# Mutating a minibinder against A-type ATP synthase subunit F

The target was A-type ATP synthase subunit F from Methanococcoides burtonii.

Target sequence: MELAVVGSSEFVTGFRLAGIKKIYEAKSDELESVVTKVLKDSDVGIFVIHEDDFNKLPEILRDTLSESVDPTVVTLGGTGESSNLREKIKQSVGVDLWK

Starting binder: SLHRLAVIQFIEVLVQLAEKADRVSARRARINLDTVKRFKGIFESFRKYFKKNGMKDDEKLVEIALKVADIVEKKLEEVIKNN

The two are predicted to dock like this:
Amino acid sequence: MELAVVGSSEFVTGFRLAGIKKIYEAKSDELESVVTKVLKDSDVGIFVIHEDDFNKLPEILRDTLSESVDPTVVTLGGTGESSNLREKIKQSVGVDLWK
Amino acid sequence: SLHRLAVIQFIEVLVQLAEKADRVSARRARINLDTVKRFKGIFESFRKYFKKNGMKDDEKLVEIALKVADIVEKKLEEVIKNN
């Protein structure tokens, strides 16, 4: 099962550097088509999309992604350093790893 | 650096997999676990890159990323064993 990433050039570049193979660089007018294509790809187990791009999708697709278990959909809120990464980790894993 | 930005993005994926861990079937948990293991390999590669280039702050960040991955791995393993 593969990880697929959809987004702008800036969003996908780090995933591409890391060797992620299913990279879908998409402009706003391509998003609906690309998202539909990824959802039909049975090899995709995890689907990563930026929240700004997610919010541009028609409501039907947003609902589909929000409810999707197969693939697991991950919506990321940035292209750079998170202003609150330490707190996000602490809330999610229950431990402050900077201590 | 692009490596540092990638590490942050991967941590955020891991955070969401942790948040979803107990809401997925054992089958989905195995798929997500495989992805976490792939991320650990990527993080080890980036750690070597940061160490080679004297990037101590980034090396510390990716070490945190590896700890996050270990915790998420354990969460997913628990889901698998409880099904």

All structures and binding outcomes here were computed, and none was checked by experiment.

## Trial 1: E12T + I64L

Binder E12, in helix 1, formed a salt bridge with target K88, while I64, in helix 3, lay against target L97 and W98. The pair ranked far lower than the start and was dropped. T12 traded the bridge for contact with target L76, and L64 kept the same partners. Binder E19 took over the bridge, so lost charge pairing seemed an incomplete explanation.

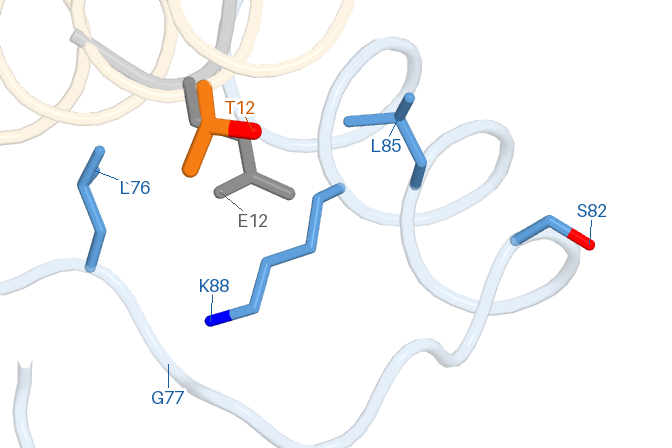
E12T, with the old side chain gray, the new one orange, and target L76, G77, L85 and K88 blue. In every panel, a dashed line is a polar contact in that particular model; some don't hold up in repeat predictions, and the text doesn't count them.

## Trial 2: N32I

N32, in binder helix 2, only grazed target I46 and T72. Isoleucine was predicted to boost binding, and this became the working design. Its contacts stayed marginal, though a nonpolar side chain may have suited target I46 better. Elsewhere, binder K20 reached target T72.

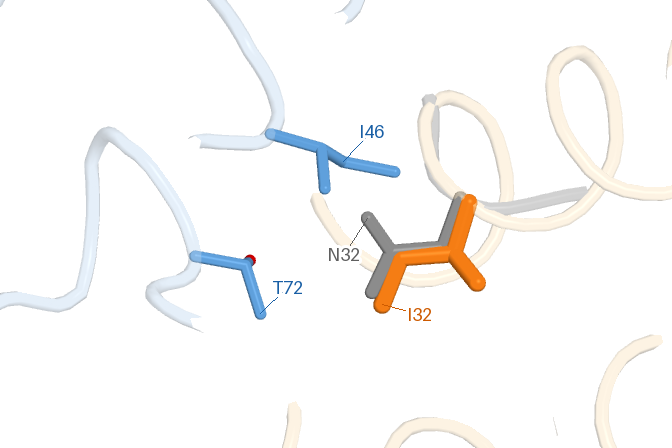
N32I beside target I46 and T72.

## Trial 3: I8Q + V13Y + R28Y

In helix 1, I8 touched target G80 and V13 nestled among target F15, V48, V74 and L76. In helix 2, R28 paired with target D70 and hydrogen-bonded to T72 and the G45 and V69 backbones. By the model, this variant was less likely to bind, and it was discarded. The binder docked differently, with Q8 out of contact, Y13 on target F11, F15 and L76, and Y28 on target I46 and V74. Crowding at position 13 or losing the arginine's polar network could have been responsible.

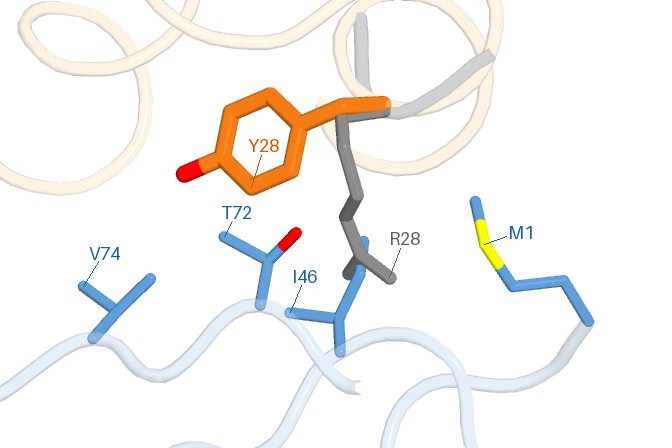
R28Y near target M1, I46, T72 and V74, with the old binder laid onto the new pose.

## Trial 4: L2N + I8L + T35F

Binder L2 touched target T13 and L17, I8 met target G80, and T35, in helix 2, reached only target I46. The combination ranked higher and became the working design. N2 retained target T13 and L8 retained G80, while F35 spread across target M1, E2, L3, G45 and I46. The ring's broader coverage was a plausible cause, although no mutation was tested alone.

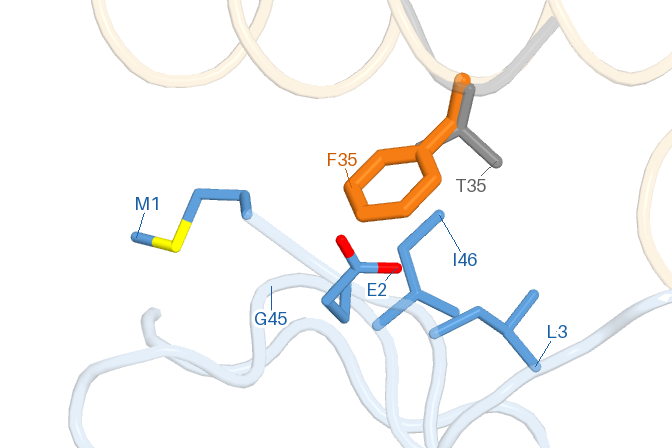
T35F with target M1, E2, L3, G45 and I46.

## Trial 5: Q9Y + F39I + K75H

Q9, in helix 1, hydrogen-bonded to the target F11 backbone and touched F15 and L76. F39, in helix 2, rested on target L3, and K75, in helix 3, brushed target S92. These mutations were predicted to diminish binding and were not kept. In a shifted pose, Y9 packed without the hydrogen bond, H75 grazed target L85, and I39 had no stable contact, perhaps because it lacked the ring's reach.

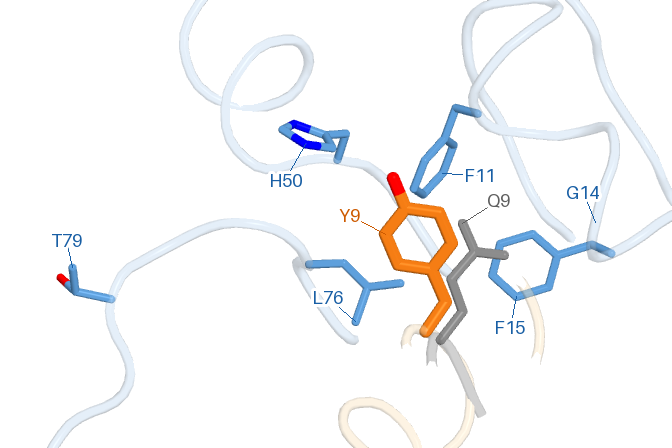
Q9Y among target F11, F15, H50 and L76.

## Trial 6: K20R

Binder K20, in helix 1, leaned on target T72. Arginine left the ranking essentially unchanged, so lysine stayed. R20 hydrogen-bonded to the target V73 backbone, a gain possibly offset by binder L17 leaving target I46.

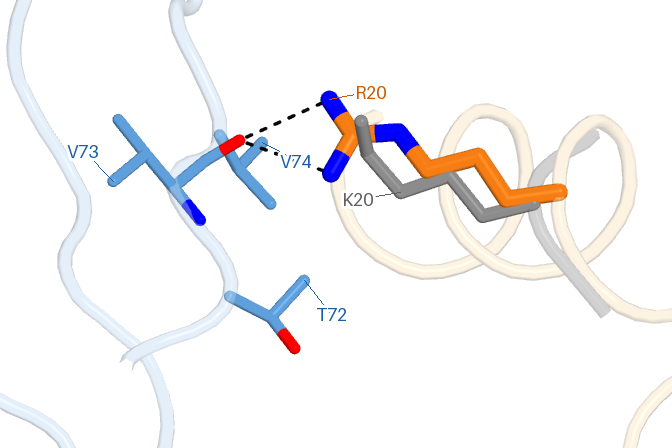
K20R alongside target T72, V73 and V74.

## Trial 7: Q9W

Tryptophan replaced binder Q9, which bonded to the target F11 backbone and touched F15 and L76. Predicted binding held level, and the mutation was not adopted. W9 contacted target F11, F15, H50 and L76, suggesting that extra aromatic packing made up for the missing hydrogen bond.

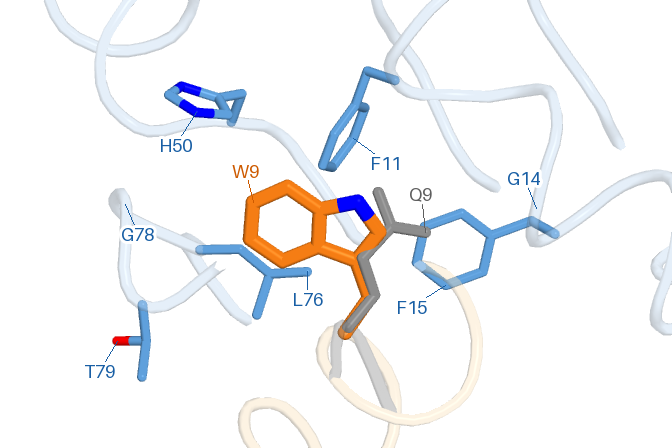
Q9W with target F11, F15, H50 and L76.

## Trial 8: F35R + I64L

Binder F35 covered target M1, E2, L3, G45 and I46, and I64 touched target L97 and W98. The model rated this pair far less likely to bind, and it was rejected. R35 formed a salt bridge with target E2 as binder R38 lost its own, and L64 added target I89. Placing a charge on a largely nonpolar patch may have been costly, but I64L had now appeared in two large drops and was also suspect.

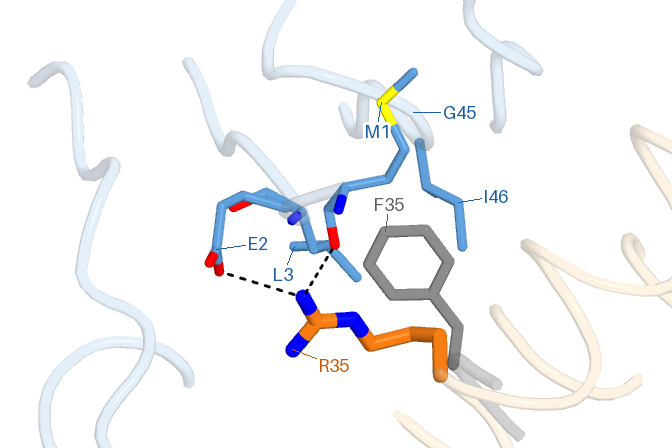
F35R against target M1, E2, L3 and I46.

## Trial 9: E12Y

Binder E12 now touched target L76 and hydrogen-bonded to the G77 backbone. Tyrosine ranked about the same and was passed over. It lay against target G80, S82 and L85 and hydrogen-bonded to S82, apparently a fair exchange of contacts.

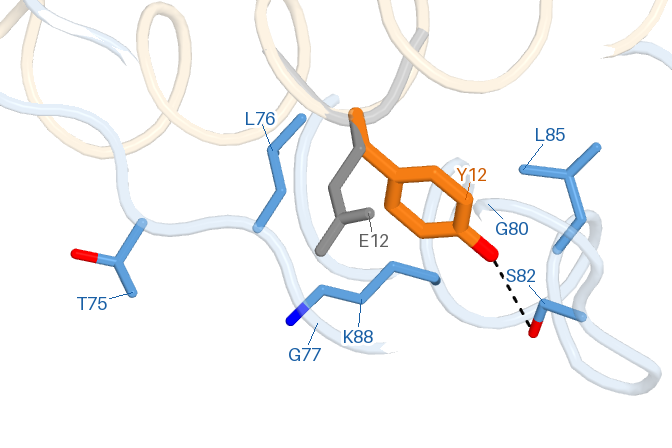
E12Y near target L76, G77, G80, S82 and L85.

## Trial 10: V15T + K20E

In helix 1, V15 touched target S92 and K20 touched target T72. A large loss of binding was predicted, so the working design stood. T15 met target R86 and W98, E20 stayed on T72, and binder I11 lost target I89. Threonine may have disturbed nonpolar packing, or glutamate may have been unwelcome near acidic target D70.

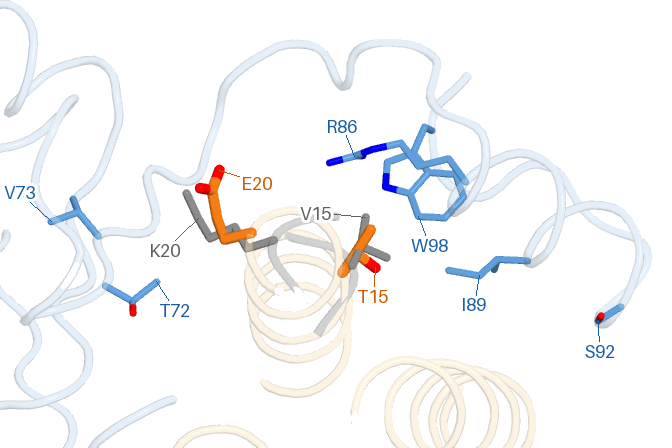
V15T + K20E with target T72, R86, S92 and W98.

## Trial 11: N2W + K75Q

N2, at the start of helix 1, touched target T13, while binder K75 skimmed target S92. The variant ranked lower and was set aside. W2 lay on target G14 and L17, and Q75 barely reached target L85. The pose shifted and binder H3, F10 and I11 each lost contact with a partner, possibly to accommodate the bulky ring.

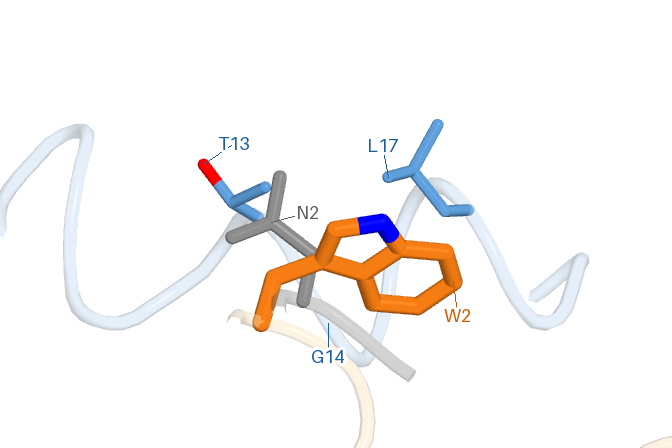
N2W beside target T13, G14 and L17.

## Trial 12: I42L

Binder I42, in helix 2, sat against target A18. Leucine was about as likely to bind, by the model, and was not retained. It touched the same alanine, which apparently accepted either aliphatic shape.

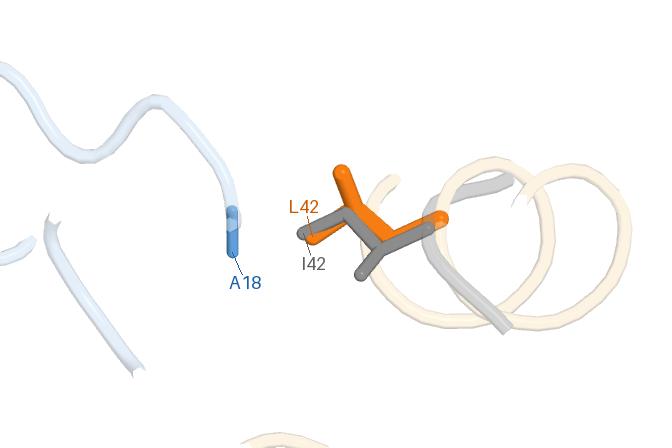
I42L next to target A18.

## Trial 13: Q16N + V68F

Q16, in helix 1, touched target V74 and hydrogen-bonded to the T75 backbone, while V68, in helix 3, touched target I89. The pair ranked slightly higher and became the working design. The shorter N16 kept its packing but lost the bond, and F68 spanned target I89, V93 and L97. Wider hydrophobic coverage may have narrowly outweighed that loss.

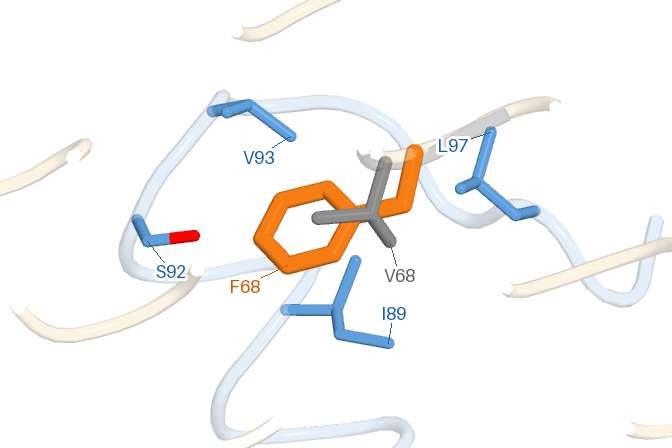
V68F with target I89, S92, V93 and L97.

## Trial 14: E12G + V15I + Y49M

Binder E12 engaged target L76, G77 and K88, V15 touched target K88 and I89, and Y49, in helix 2, had no lasting target contact. The ranking hardly moved, and none was carried forward. G12 merely grazed target L76, I15 kept valine's partners, and M49 stayed off the interface. Glutamate at 12 therefore looked dispensable, adding to the suspicion around I64L in trial 1.

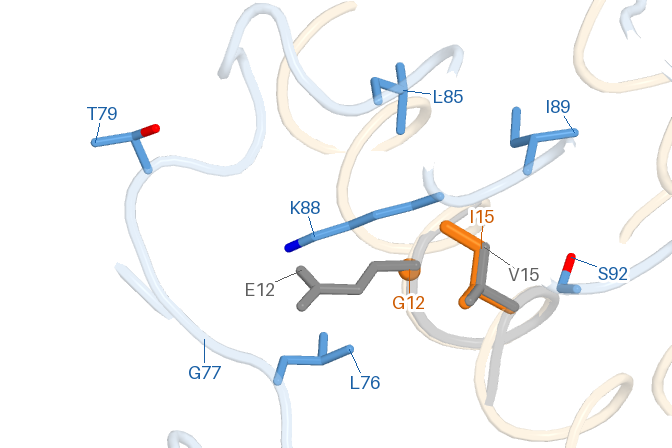
E12G + V15I near target L76, G77, K88 and I89.

## Trial 15: L17W + V72L

Binder L17, in helix 1, rested on target I46, and V72, in helix 3, brushed target V93. Together the mutations were predicted to diminish binding sharply, and both were dropped. W17 reached target I46 and V74, L72 made no stable contact, and binder V13 lost target F15 and V48. The large indole may have wedged neighboring residues away from the target.

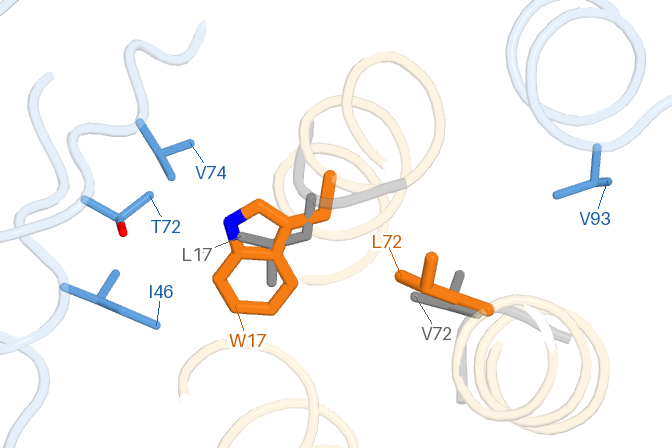
L17W + V72L with target I46, T72, V74 and V93.

## Trial 16: R28Q + F35N + F68V

Binder R28 held its polar network around target D70, F35 covered the patch around target L3 and I46, and F68 spanned target I89, V93 and L97. The variant ranked level with the working design, which was retained. Q28 still hydrogen-bonded to target V69 and T72, N35 bonded to the target M1 backbone, and V68 touched only I89. Neutral hydrogen bonds may have compensated in part, but the contacts did not fully explain why losing both rings cost so little.

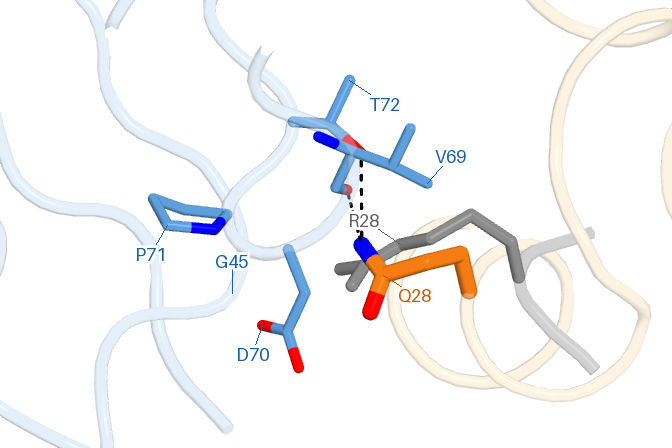
R28Q among target G45, V69, D70 and T72.

## Trial 17: L8T + Q9N + F68W

Binder L8 lightly touched target T79, G80 and L85, Q9 engaged target F11 and F15, and F68 covered target I89, V93 and L97. The result was far less likely to bind, by the model, and was discarded. T8 lost contact, N9 preserved glutamine's interactions, and W68 exchanged target L97 for S92. Binder F10 also lost target F15 and A18, a plausible cost that could not be assigned to one mutation.

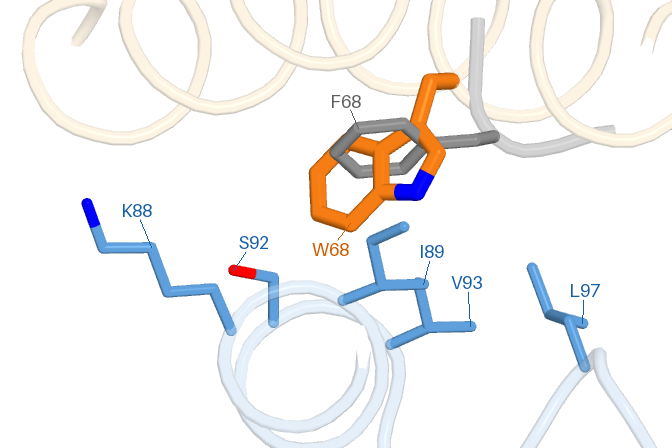
F68W beside target I89, S92, V93 and L97.

## Trial 18: K20R

Binder K20, still on target T72, was again changed to arginine, now alongside N16 and F68. No real change in binding was predicted, and lysine remained. The bond to the target V73 backbone reappeared, perhaps balanced by binder V13 losing target F15 and V48.

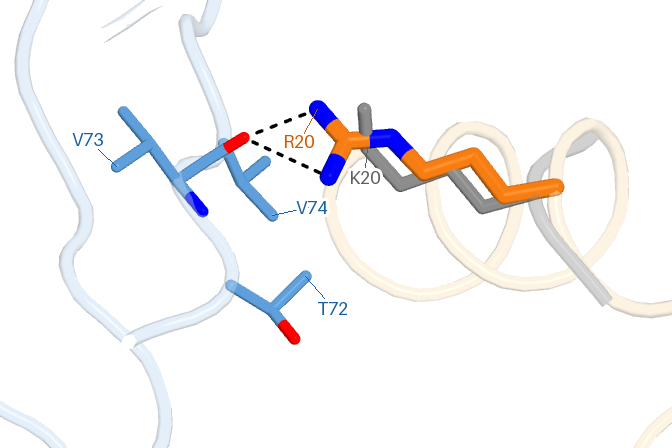
K20R with target T72, V73 and V74.

## Trial 19: N16L

Binder N16 lay against target V74. Leucine ranked about equally and was not adopted. It touched the same valine, suggesting that this position did not require a polar group.

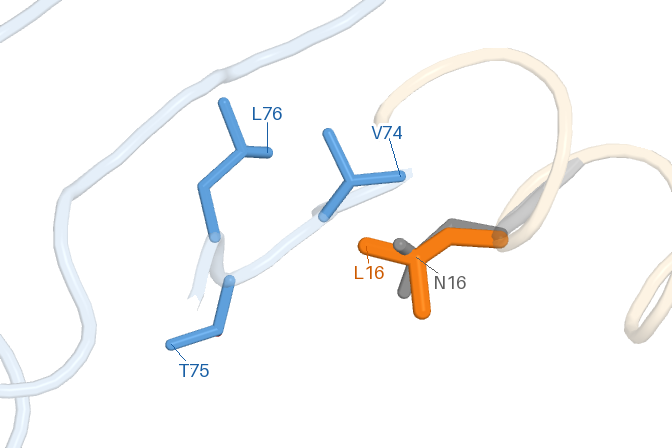
N16L near target V74, T75 and L76.

## The resulting design

The best design came from trial 13 and carried L2N + I8L + Q16N + N32I + T35F + V68F. It ranked far higher than the start, and its interface was predicted with confidence.

Final binder: SNHRLAVLQFIEVLVNLAEKADRVSARRARIILDFVKRFKGIFESFRKYFKKNGMKDDEKLVEIALKFADIVEKKLEEVIKNN

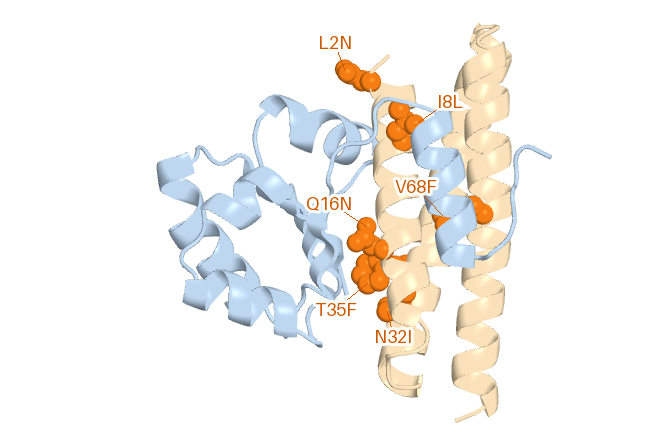
The final complex, with the target pale blue, the binder pale orange and the mutated side chains as orange spheres.

## What this target wanted from a binder

The predictions favored a broad hydrophobic face with polar contacts around it. On helix 1, aromatic F10 and compact V13 met the region around target F15, aliphatic I11 and V15 met target I89, and binder L17 met target I46. On helix 2, F35 and F39 covered target L3, I42 and F46 covered target A18, and R28 and R38 paired with target D70 and E2, respectively. On helix 3, nonpolar I64, F68 and I71 covered target I89, V93, L97 and W98.

Isoleucine at binder position 32 was the only gain isolated to one mutation. Phenylalanines at 35 and 68 accompanied gains but were not indispensable. Single swaps were tolerated at 9 (tryptophan), 12 (tyrosine), 16 (leucine), 20 (arginine) and 42 (leucine).

The predictions disfavored variants with tryptophan at binder positions 2, 17 or 68, tyrosines at 13 and 28, arginine at 35, isoleucine at 39, leucine at 64, polar residues at 8, or threonine at 15 with glutamate at 20. All came from combined mutations, so each individual warning remained tentative.